Tuning a nanobody against a Paenibacillus DinB family protein

Target, a DinB family protein from Paenibacillus: MKKTIISQMLSSLNMLQDAIHNCPNELWDHQEHENKYWHIVYHALFFTHLYLGPNANEFPKWKKARNEYQFMGPVPWPPHHTPKIDEKYSKEDLNEYLELIRQEVPIRINQDDLDANSGFDWLPFSRMELHLHSIRHIQHHTGQLIERLRNFGIKRNRWIIN

Starting nanobody (numbered sequentially, not by an antibody scheme): QVQLVESGGGLVQAGDSLRVSCAGSGFKFRSFYLGWFRQAPGKEREFVASITPSGETYYADSVRGRFTISRDNAESMMYLQMNSLKPEDTAVYYCAAAWALIDGDGDRGVKQYWGQGTQVTVSS

Folding the sequences together gives this model.
Amino acid sequence: MKKTIISQMLSSLNMLQDAIHNCPNELWDHQEHENKYWHIVYHALFFTHLYLGPNANEFPKWKKARNEYQFMGPVPWPPHHTPKIDEKYSKEDLNEYLELIRQEVPIRINQDDLDANSGFDWLPFSRMELHLHSIRHIQHHTGQLIERLRNFGIKRNRWIIN
Amino acid sequence: QVQLVESGGGLVQAGDSLRVSCAGSGFKFRSFYLGWFRQAPGKEREFVASITPSGETYYADSVRGRFTISRDNAESMMYLQMNSLKPEDTAVYYCAAAWALIDGDGDRGVKQYWGQGTQVTVSS
Repeated sequence: MKKTIISQMLSSLNMLQDAIHNCPNELWDHQEHENKYWHIVYHALFFTHLYLGPNANEFPKWKKARNEYQFMGPVPWPPHHTPKIDEKYSKEDLNEYLELIRQEVPIRINQDDLDANSGFDWLPFSRMELHLHSIRHIQHHTGQLIERLRNFGIKRNRWIIN
Repeated sequence: QVQLVESGGGLVQAGDSLRVSCAGSGFKFRSFYLGWFRQAPGKEREFVASITPSGETYYADSVRGRFTISRDNAESMMYLQMNSLKPEDTAVYYCAAAWALIDGDGDRGVKQYWGQGTQVTVSS
């Protein structure tokens, strides 16, 4: 089961990486929707990184993490203020973050007890289900990005089997 | 385990000041959103103040300018300084902590942790 989870998570990250590389510079920071392309990429990477760890308390934030940039809308706690999302991340920054996460995937999952609780009190399921949840989250946002690329005339994204 | 313990409540006169405190343990205090909520008899629990991990503060309109929230990450303490107290401020005051982790709108997926509350009574 660990090999299967690693394979699918790495495939999902590779599809996200293709979405980074295939994005033209003018689309990367374009304000057509509520959330910019680079912001969705960062959000997906942030939560992938979080869920590889044992819990929120021990989460070693990325050295370039910025306060509240992981939120794609109002902060989900009162008074639900809107985060100040100002300076973009470059493609180089987010590719660096993705590569850090990619290297952690086999290490963290091989050390996991898949039958243990997720380590996140609001996610009341096993570590195994947590990783499936994380794969689903990556693909959800990658799908959003690929649709934006398609609307911009870019059809080069491929499905990665493994 | 996340634990939050309030202290410093009491009986005061209208116009007085009071400081309530919250001690946190069992979590990485500096990484959490912290806040104060209150519940008067027969009413719903309501938001009073919050402070982000980076130190940004927010207040309910009814307390803005009178109450000040602060945090001391080194001591794992949060404070609410309450000035110019009114009888309407009488309530049980609850310390709260949250780590917001859900993709989506702001109404979803936040696990909140609560203290047991401390009574603040303001007599006229």

All structures and binding effects here were computed, and it would take experiments to confirm them.

1. The first mutant was G109N, in the binder's CDR3, where the glycine had only grazed target W122. Predicted binding went up against the starting design, and this became the baseline. N109 made no steady target contact itself, but binder L101 gained target F46 and A56, and binder I102 gained target W122, while binder K28 stopped resting against target N57. The benefit was probably indirect, through the shape of the loop.

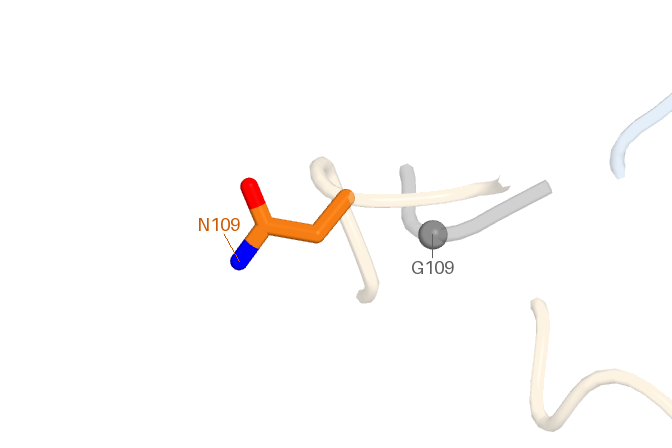
Binder swap G109N, with the old side chain gray and the new one orange; target residues, blue in close-ups, are too distant to appear here. The close-ups each come from a single predicted structure, whose polar contacts are dashed; a bond that most other predictions lack is treated as absent in the text.

2. A98L+L101Y changed two CDR3 residues: A98 lay against target W77, and L101 against target F46, L50, A56 and F59. Modelled binding improved, and both swaps were kept. The old contacts survived, with L98 adding target P76 and Y101 adding target K61. The larger side chains plausibly covered these mostly nonpolar patches better, though neither swap was tested alone.

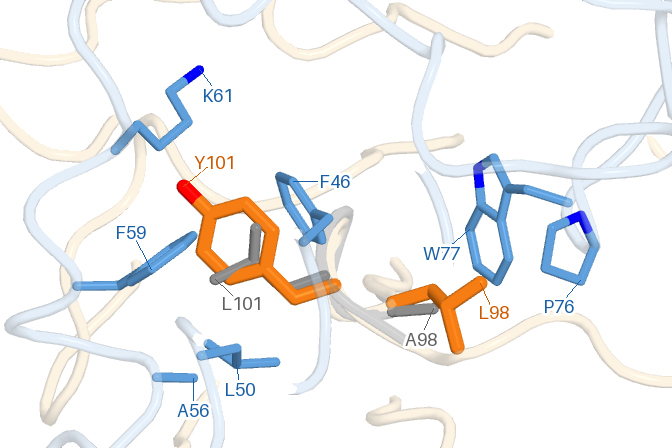
Binder swaps A98L+L101Y with target F46, L50, A56, F59, K61, P76 and W77.

3. Y33W replaced a CDR1 tyrosine that hydrogen-bonded to target E68 and sat against target F71, V75 and W77. Following the swap, the nanobody was predicted to bind more weakly, so the baseline stood. W33 kept the nonpolar partners and added target P76, but lost E68, and the backbone hydrogen bond from binder L34 to target W77 disappeared. Extra ring surface apparently could not repay those bonds.

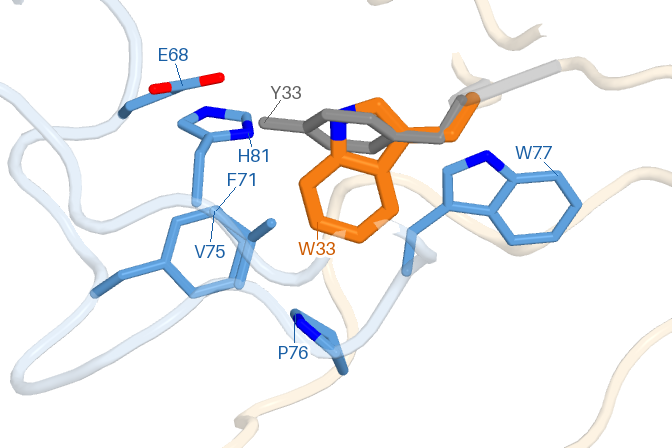
Binder swap Y33W with target E68, F71, V75, P76, W77 and H81.

4. L34M+W99D altered binder L34, whose backbone bonded to target W77, and binder W99, which touched target A56, N57 and W122. The pair appeared to impair predicted binding severely and was dropped. M34 kept the backbone bond, while D99 retained only W122. A negative charge near target D121 may have been unfavorable, but the methionine could also have contributed.

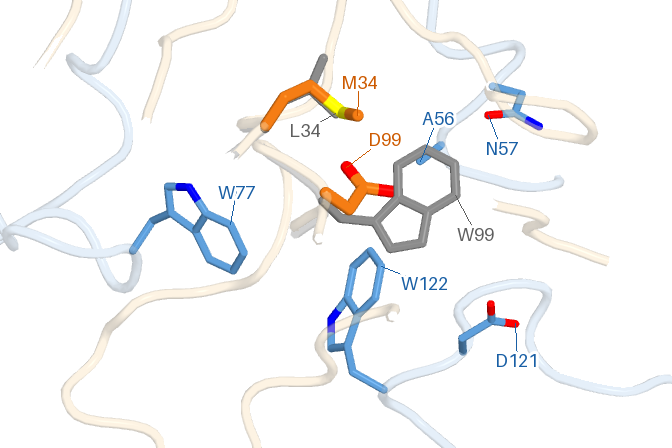
Binder swaps L34M+W99D with target A56, N57, W77, D121 and W122.

5. A96V enlarged a CDR3 alanine that sat against target W77. The swap compromised predicted affinity, and alanine stayed. V96 still touched W77, and binder S50 and I102 gained contacts, but binder L34 and F37 lost their hold on W77, and binder F47 lost target P79. The branched side chain likely crowded the pocket that received the target's tryptophan.

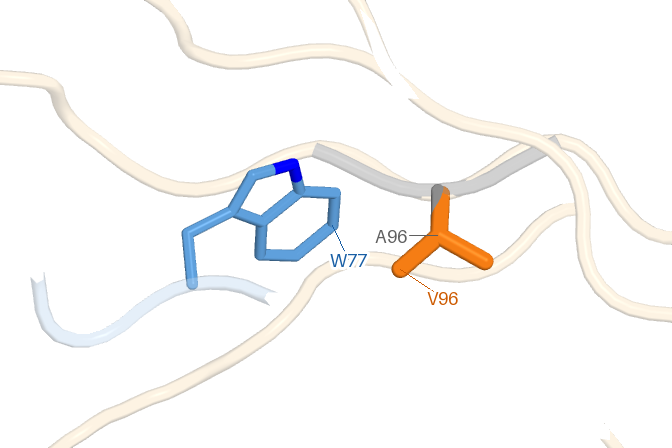
Binder swap A96V with target W77.

6. I102P put proline at a CDR3 position that leaned on target W122. Computed binding fell far below the baseline, which was retained. P102 touched target F47 and W122, but the pose shifted: binder D103 gained hydrogen bonds to target Y51 and H133, while binder K28, Y33 and L34 all gave up contacts. Proline's restricted backbone may have reshaped CDR3 at the expense of CDR1.

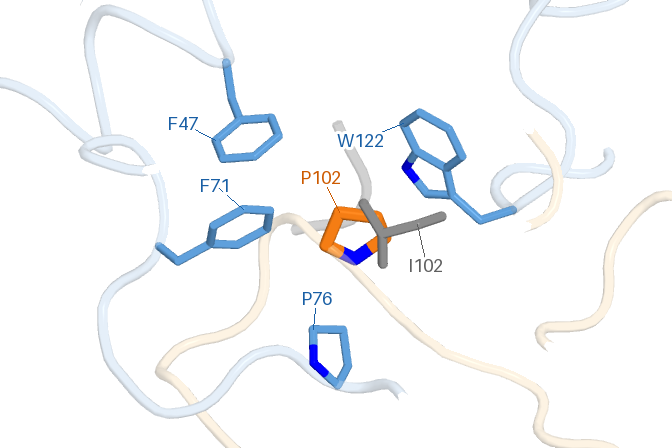
Binder swap I102P with target F47, F71, P76 and W122.

7. G35F added a ring where a CDR1 glycine had just brushed target W77. Predicted binding worsened greatly, and the mutant was discarded. F35 pressed against W77, but binder L34 and F37 lost their contacts with it, and binder Y33 lost target V75. The space left by glycine was probably needed to seat the target's loop.

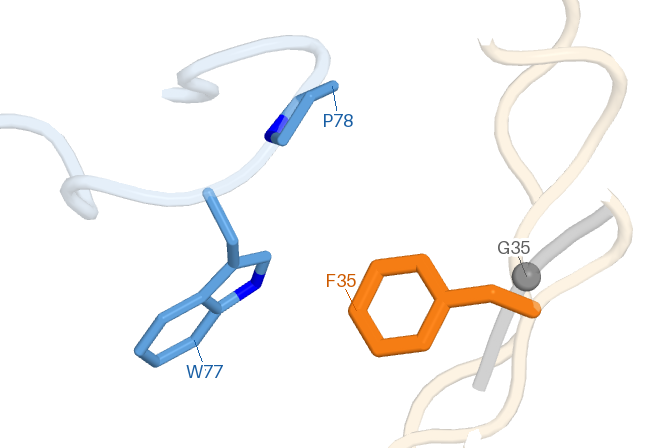
Binder swap G35F with target W77 and P78.

8. L98N+Y113M replaced binder L98, which covered target P76 and W77, and binder Y113, which hydrogen-bonded to target D121. Following these swaps, the nanobody was expected to bind far more weakly, and neither was kept. N98 retained only W77, and M113 had no lasting contact. Despite gains elsewhere, binder L34 and S50 lost their hydrogen bonds to target W77 and P78. Losing the tyrosine hydroxyl, loosening the grip on that loop, or both could explain the drop.

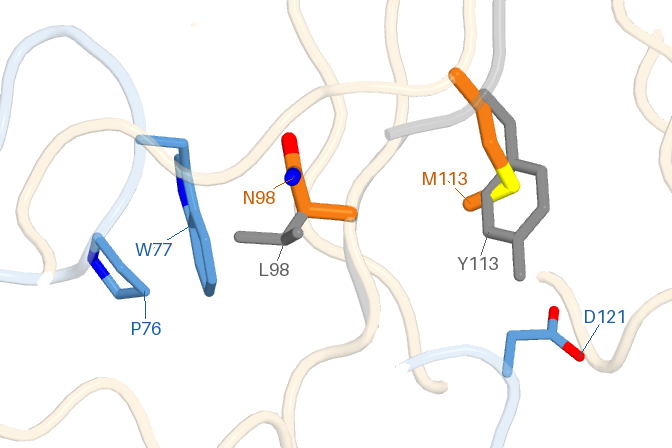
Binder swaps L98N+Y113M with target P76, W77 and D121.

9. W99N+A100Q changed CDR3 neighbors: W99 touched target A56, N57 and W122, and the backbone of A100 bonded to target Q70. The pair appeared to improve modelled binding and became the baseline. N99 kept only W122, and Q100 kept the same backbone bond, so the contacts did not explain the gain. The contrast with W99D suggested that a neutral amide suited position 99 better than an acid, although the accompanying swaps differed.

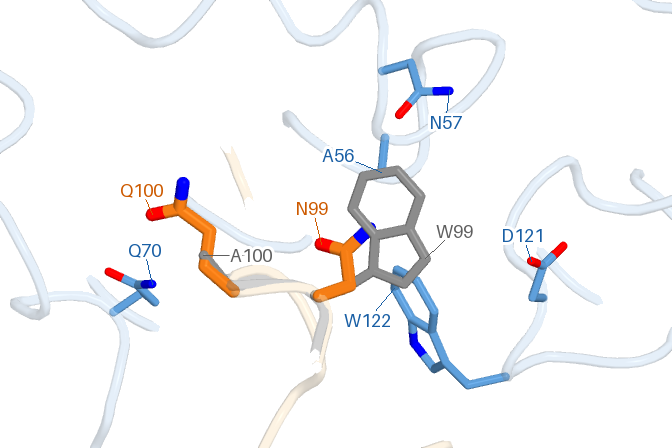
Binder swaps W99N+A100Q with target A56, N57, Q70, D121 and W122.

10. Y33I+A97P altered binder Y33, the partner of target E68, F71, V75 and W77, and binder A97, which scarcely reached W77. The mutant badly compromised predicted affinity and was set aside. I33 touched only W77, P97 made no steady contact, and the pose moved, with binder L34, F37 and S50 losing contacts at target W77 and P78. Removing the tyrosine and constraining the base of CDR3 were both plausible causes.

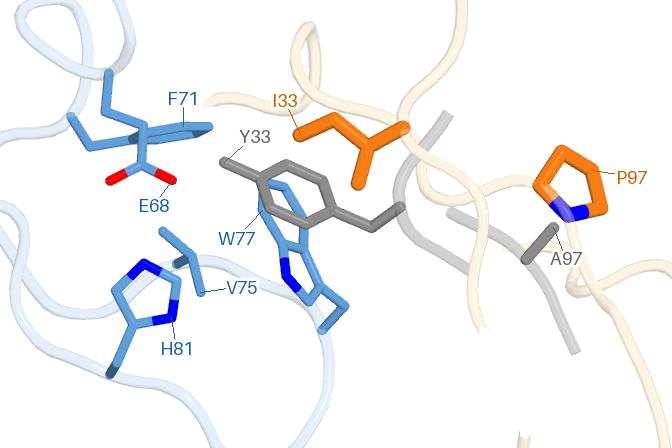
Binder swaps Y33I+A97P with target E68, F71, V75, W77 and H81.

11. G35M+Y58F changed binder G35, lightly touching target W77, and Y58 in CDR2, which rested on target P79 and H81. Predicted binding was down, leaving the baseline in place. F58 kept the tyrosine's partners. M35 met W77, but binder Y33, L34 and F37 lost the same contacts as with G35F, making bulk at position 35 the likelier culprit.

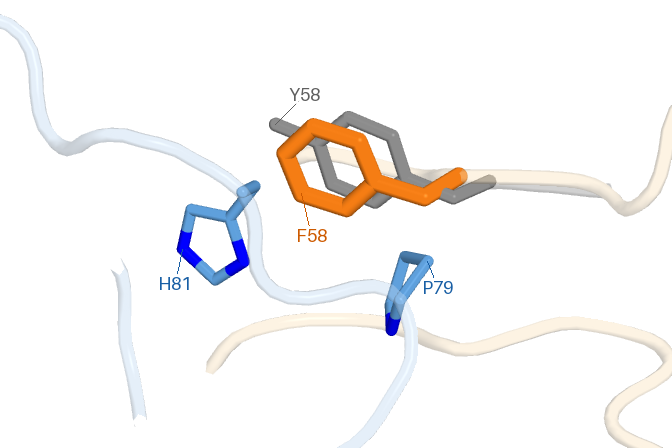
Binder swap Y58F with target P79 and H81.

12. Y58G+D103E removed the binder ring lying on target P79 and H81, and lengthened a CDR3 acid that touched target F47 and hydrogen-bonded to target H137. Computed binding worsened, so neither swap carried forward. G58 had no stable contact. E103 stayed on target F47 but bonded to target Y51 and H133 instead. The new bonds may have failed to offset the missing ring, or may themselves have been a poorer arrangement.

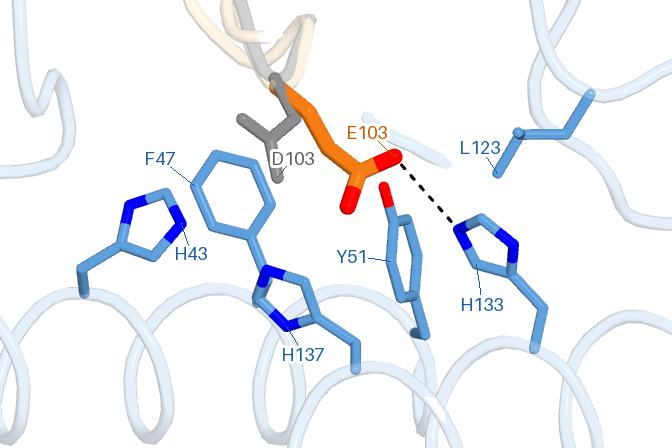
Binder swap D103E with target H43, F47, Y51, L123, H133 and H137.

13. Y33T+S50Y shrank binder Y33, which engaged target E68, F71, V75 and W77, and enlarged binder S50, which bonded to the backbone of target P78. Following the swaps, predicted binding was much weaker, and the baseline stayed. T33 lost steady contact, Y50 hydrogen-bonded to target N67 and E68, and the nanobody shifted, losing backbone bonds from its K28 and L34. Reaching E68 from another position apparently could not replace the original fit.

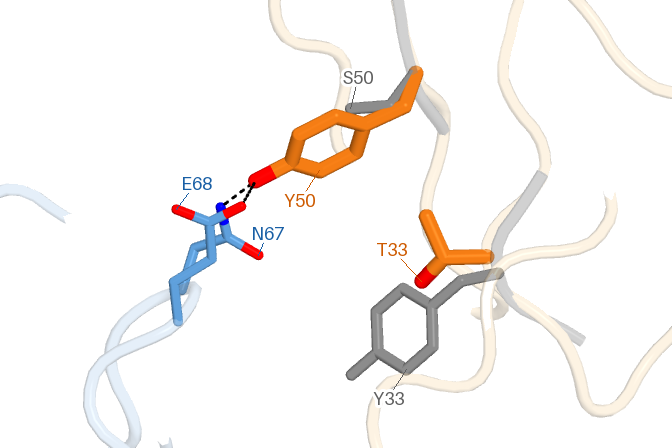
Binder swaps Y33T+S50Y with target N67 and E68, the old binder overlaid on the new pose.

14. L98Q+D105H changed binder L98, on target P76 and W77, and binder D105, which skimmed target H43, M72 and H141. The pair appeared to have little effect on predicted binding and was not adopted. Q98 kept W77 and bonded to the backbone of P76, while H105 hydrogen-bonded to target H43, H137 and H141. The cost of stripping water from polar groups may have cancelled the new bonds, or one swap may have offset the other.

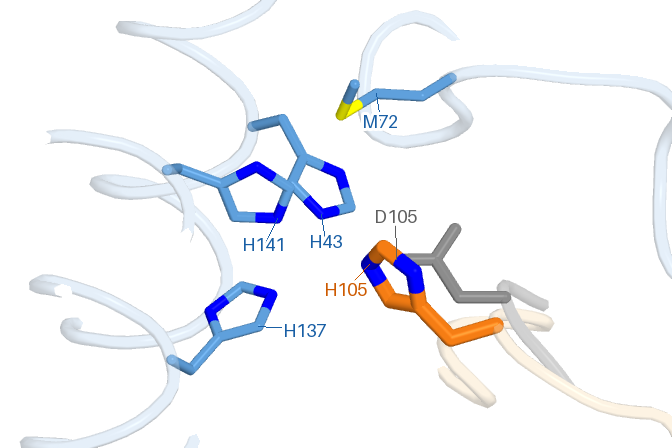
Binder swap D105H with target H43, M72, H137 and H141.

15. L98R+Y101V put a charge in place of binder L98, beside target P76 and W77, and shortened binder Y101, which spanned target F46, L50, A56, F59 and K61. The mutant sharply compromised modelled affinity and was rejected. R98 made contacts like those of Q98, V101 lost K61, and binder K28, N99 and D103 also lost interactions. Arginine's size or charge, a less well filled patch at 101, or both may have been responsible.

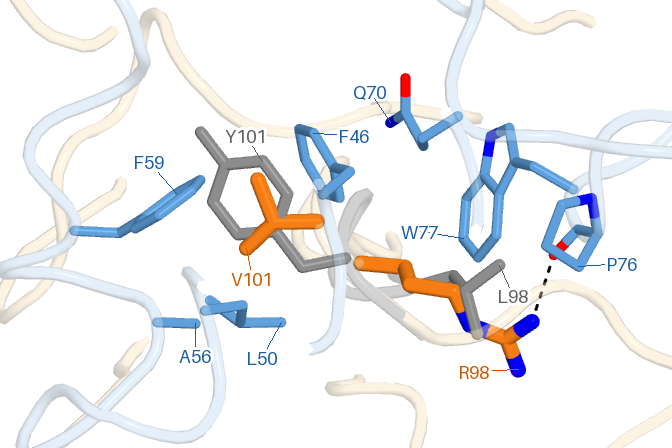
Binder swaps L98R+Y101V with target F46, L50, A56, F59, Q70, P76 and W77.

16. S50G+D105R replaced binder S50, bonded to the backbone of target P78, and binder D105, marginally touching target H43, M72 and H141. Predicted binding dropped steeply, and the baseline held. R105 formed a salt bridge with target E34, but G50 made no steady contact, binder Y33 lost target V75, and binder L34 lost its bond to target W77. The salt bridge seemingly counted for less than the disturbed grip on that loop.

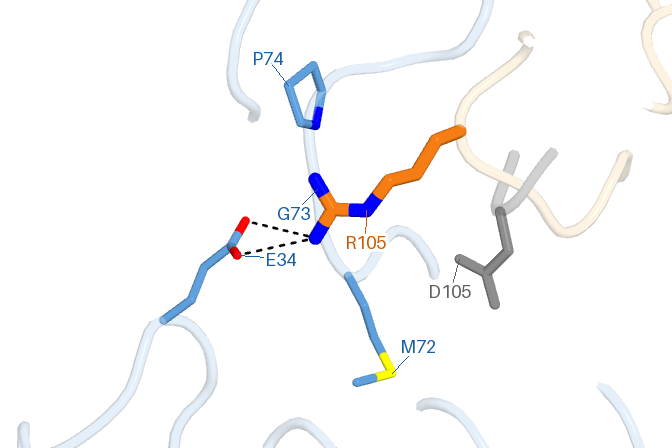
Binder swap D105R with target E34, M72, G73 and P74, the old binder overlaid on the new pose.

The best design was mutant 9, carrying A98L+W99N+A100Q+L101Y+G109N. It was predicted to bind far better than the start, and its interface was modelled with confidence.

Final sequence: QVQLVESGGGLVQAGDSLRVSCAGSGFKFRSFYLGWFRQAPGKEREFVASITPSGETYYADSVRGRFTISRDNAESMMYLQMNSLKPEDTAVYYCAALNQYIDGDGDRNVKQYWGQGTQVTVSS

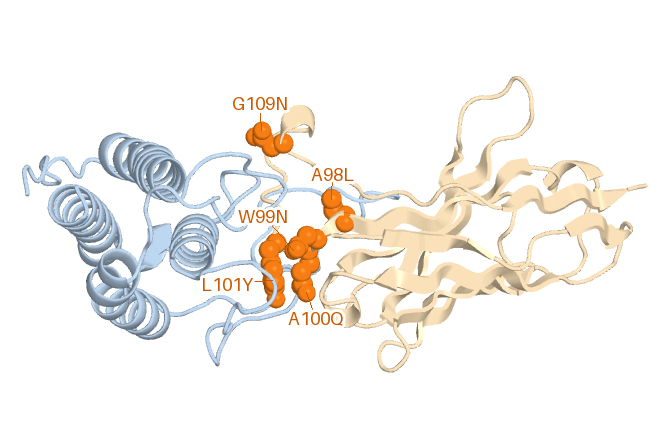
The whole final complex, with the target pale blue, the binder pale orange and side chains that differ from the start as orange spheres.

The predictions favored, above all, a snug pocket for target W77 and its neighboring prolines. On the binder, that meant tyrosine at 33, which also bonded to target E68, small residues at 35 and 96, serine at 50, and aromatic rings at 37, 47 and 58. Every mutant that lost the backbone bond between binder L34 and target W77 was predicted to bind worse.

In CDR3, the favored combination had leucine at 98 against target P76 and W77, though glutamine was tolerated in one pairing, and tyrosine at 101 across the patch around target F46 and L50. It kept binder I102 on target W122, binder D103 bonded to target H137, and binder Y113 bonded to target D121, with neutral amides at 99, 100 and 109. Many of these preferences rested on paired swaps and remained tentative.

The predictions argued against added bulk in the W77 pocket, replacing binder Y33, and proline at 102. Less certainly, they disfavored proline at 97, arginine at 98 and aspartate at 99. New hydrogen bonds or a salt bridge did not rescue mutants that unsettled the hold on the target's W77 loop.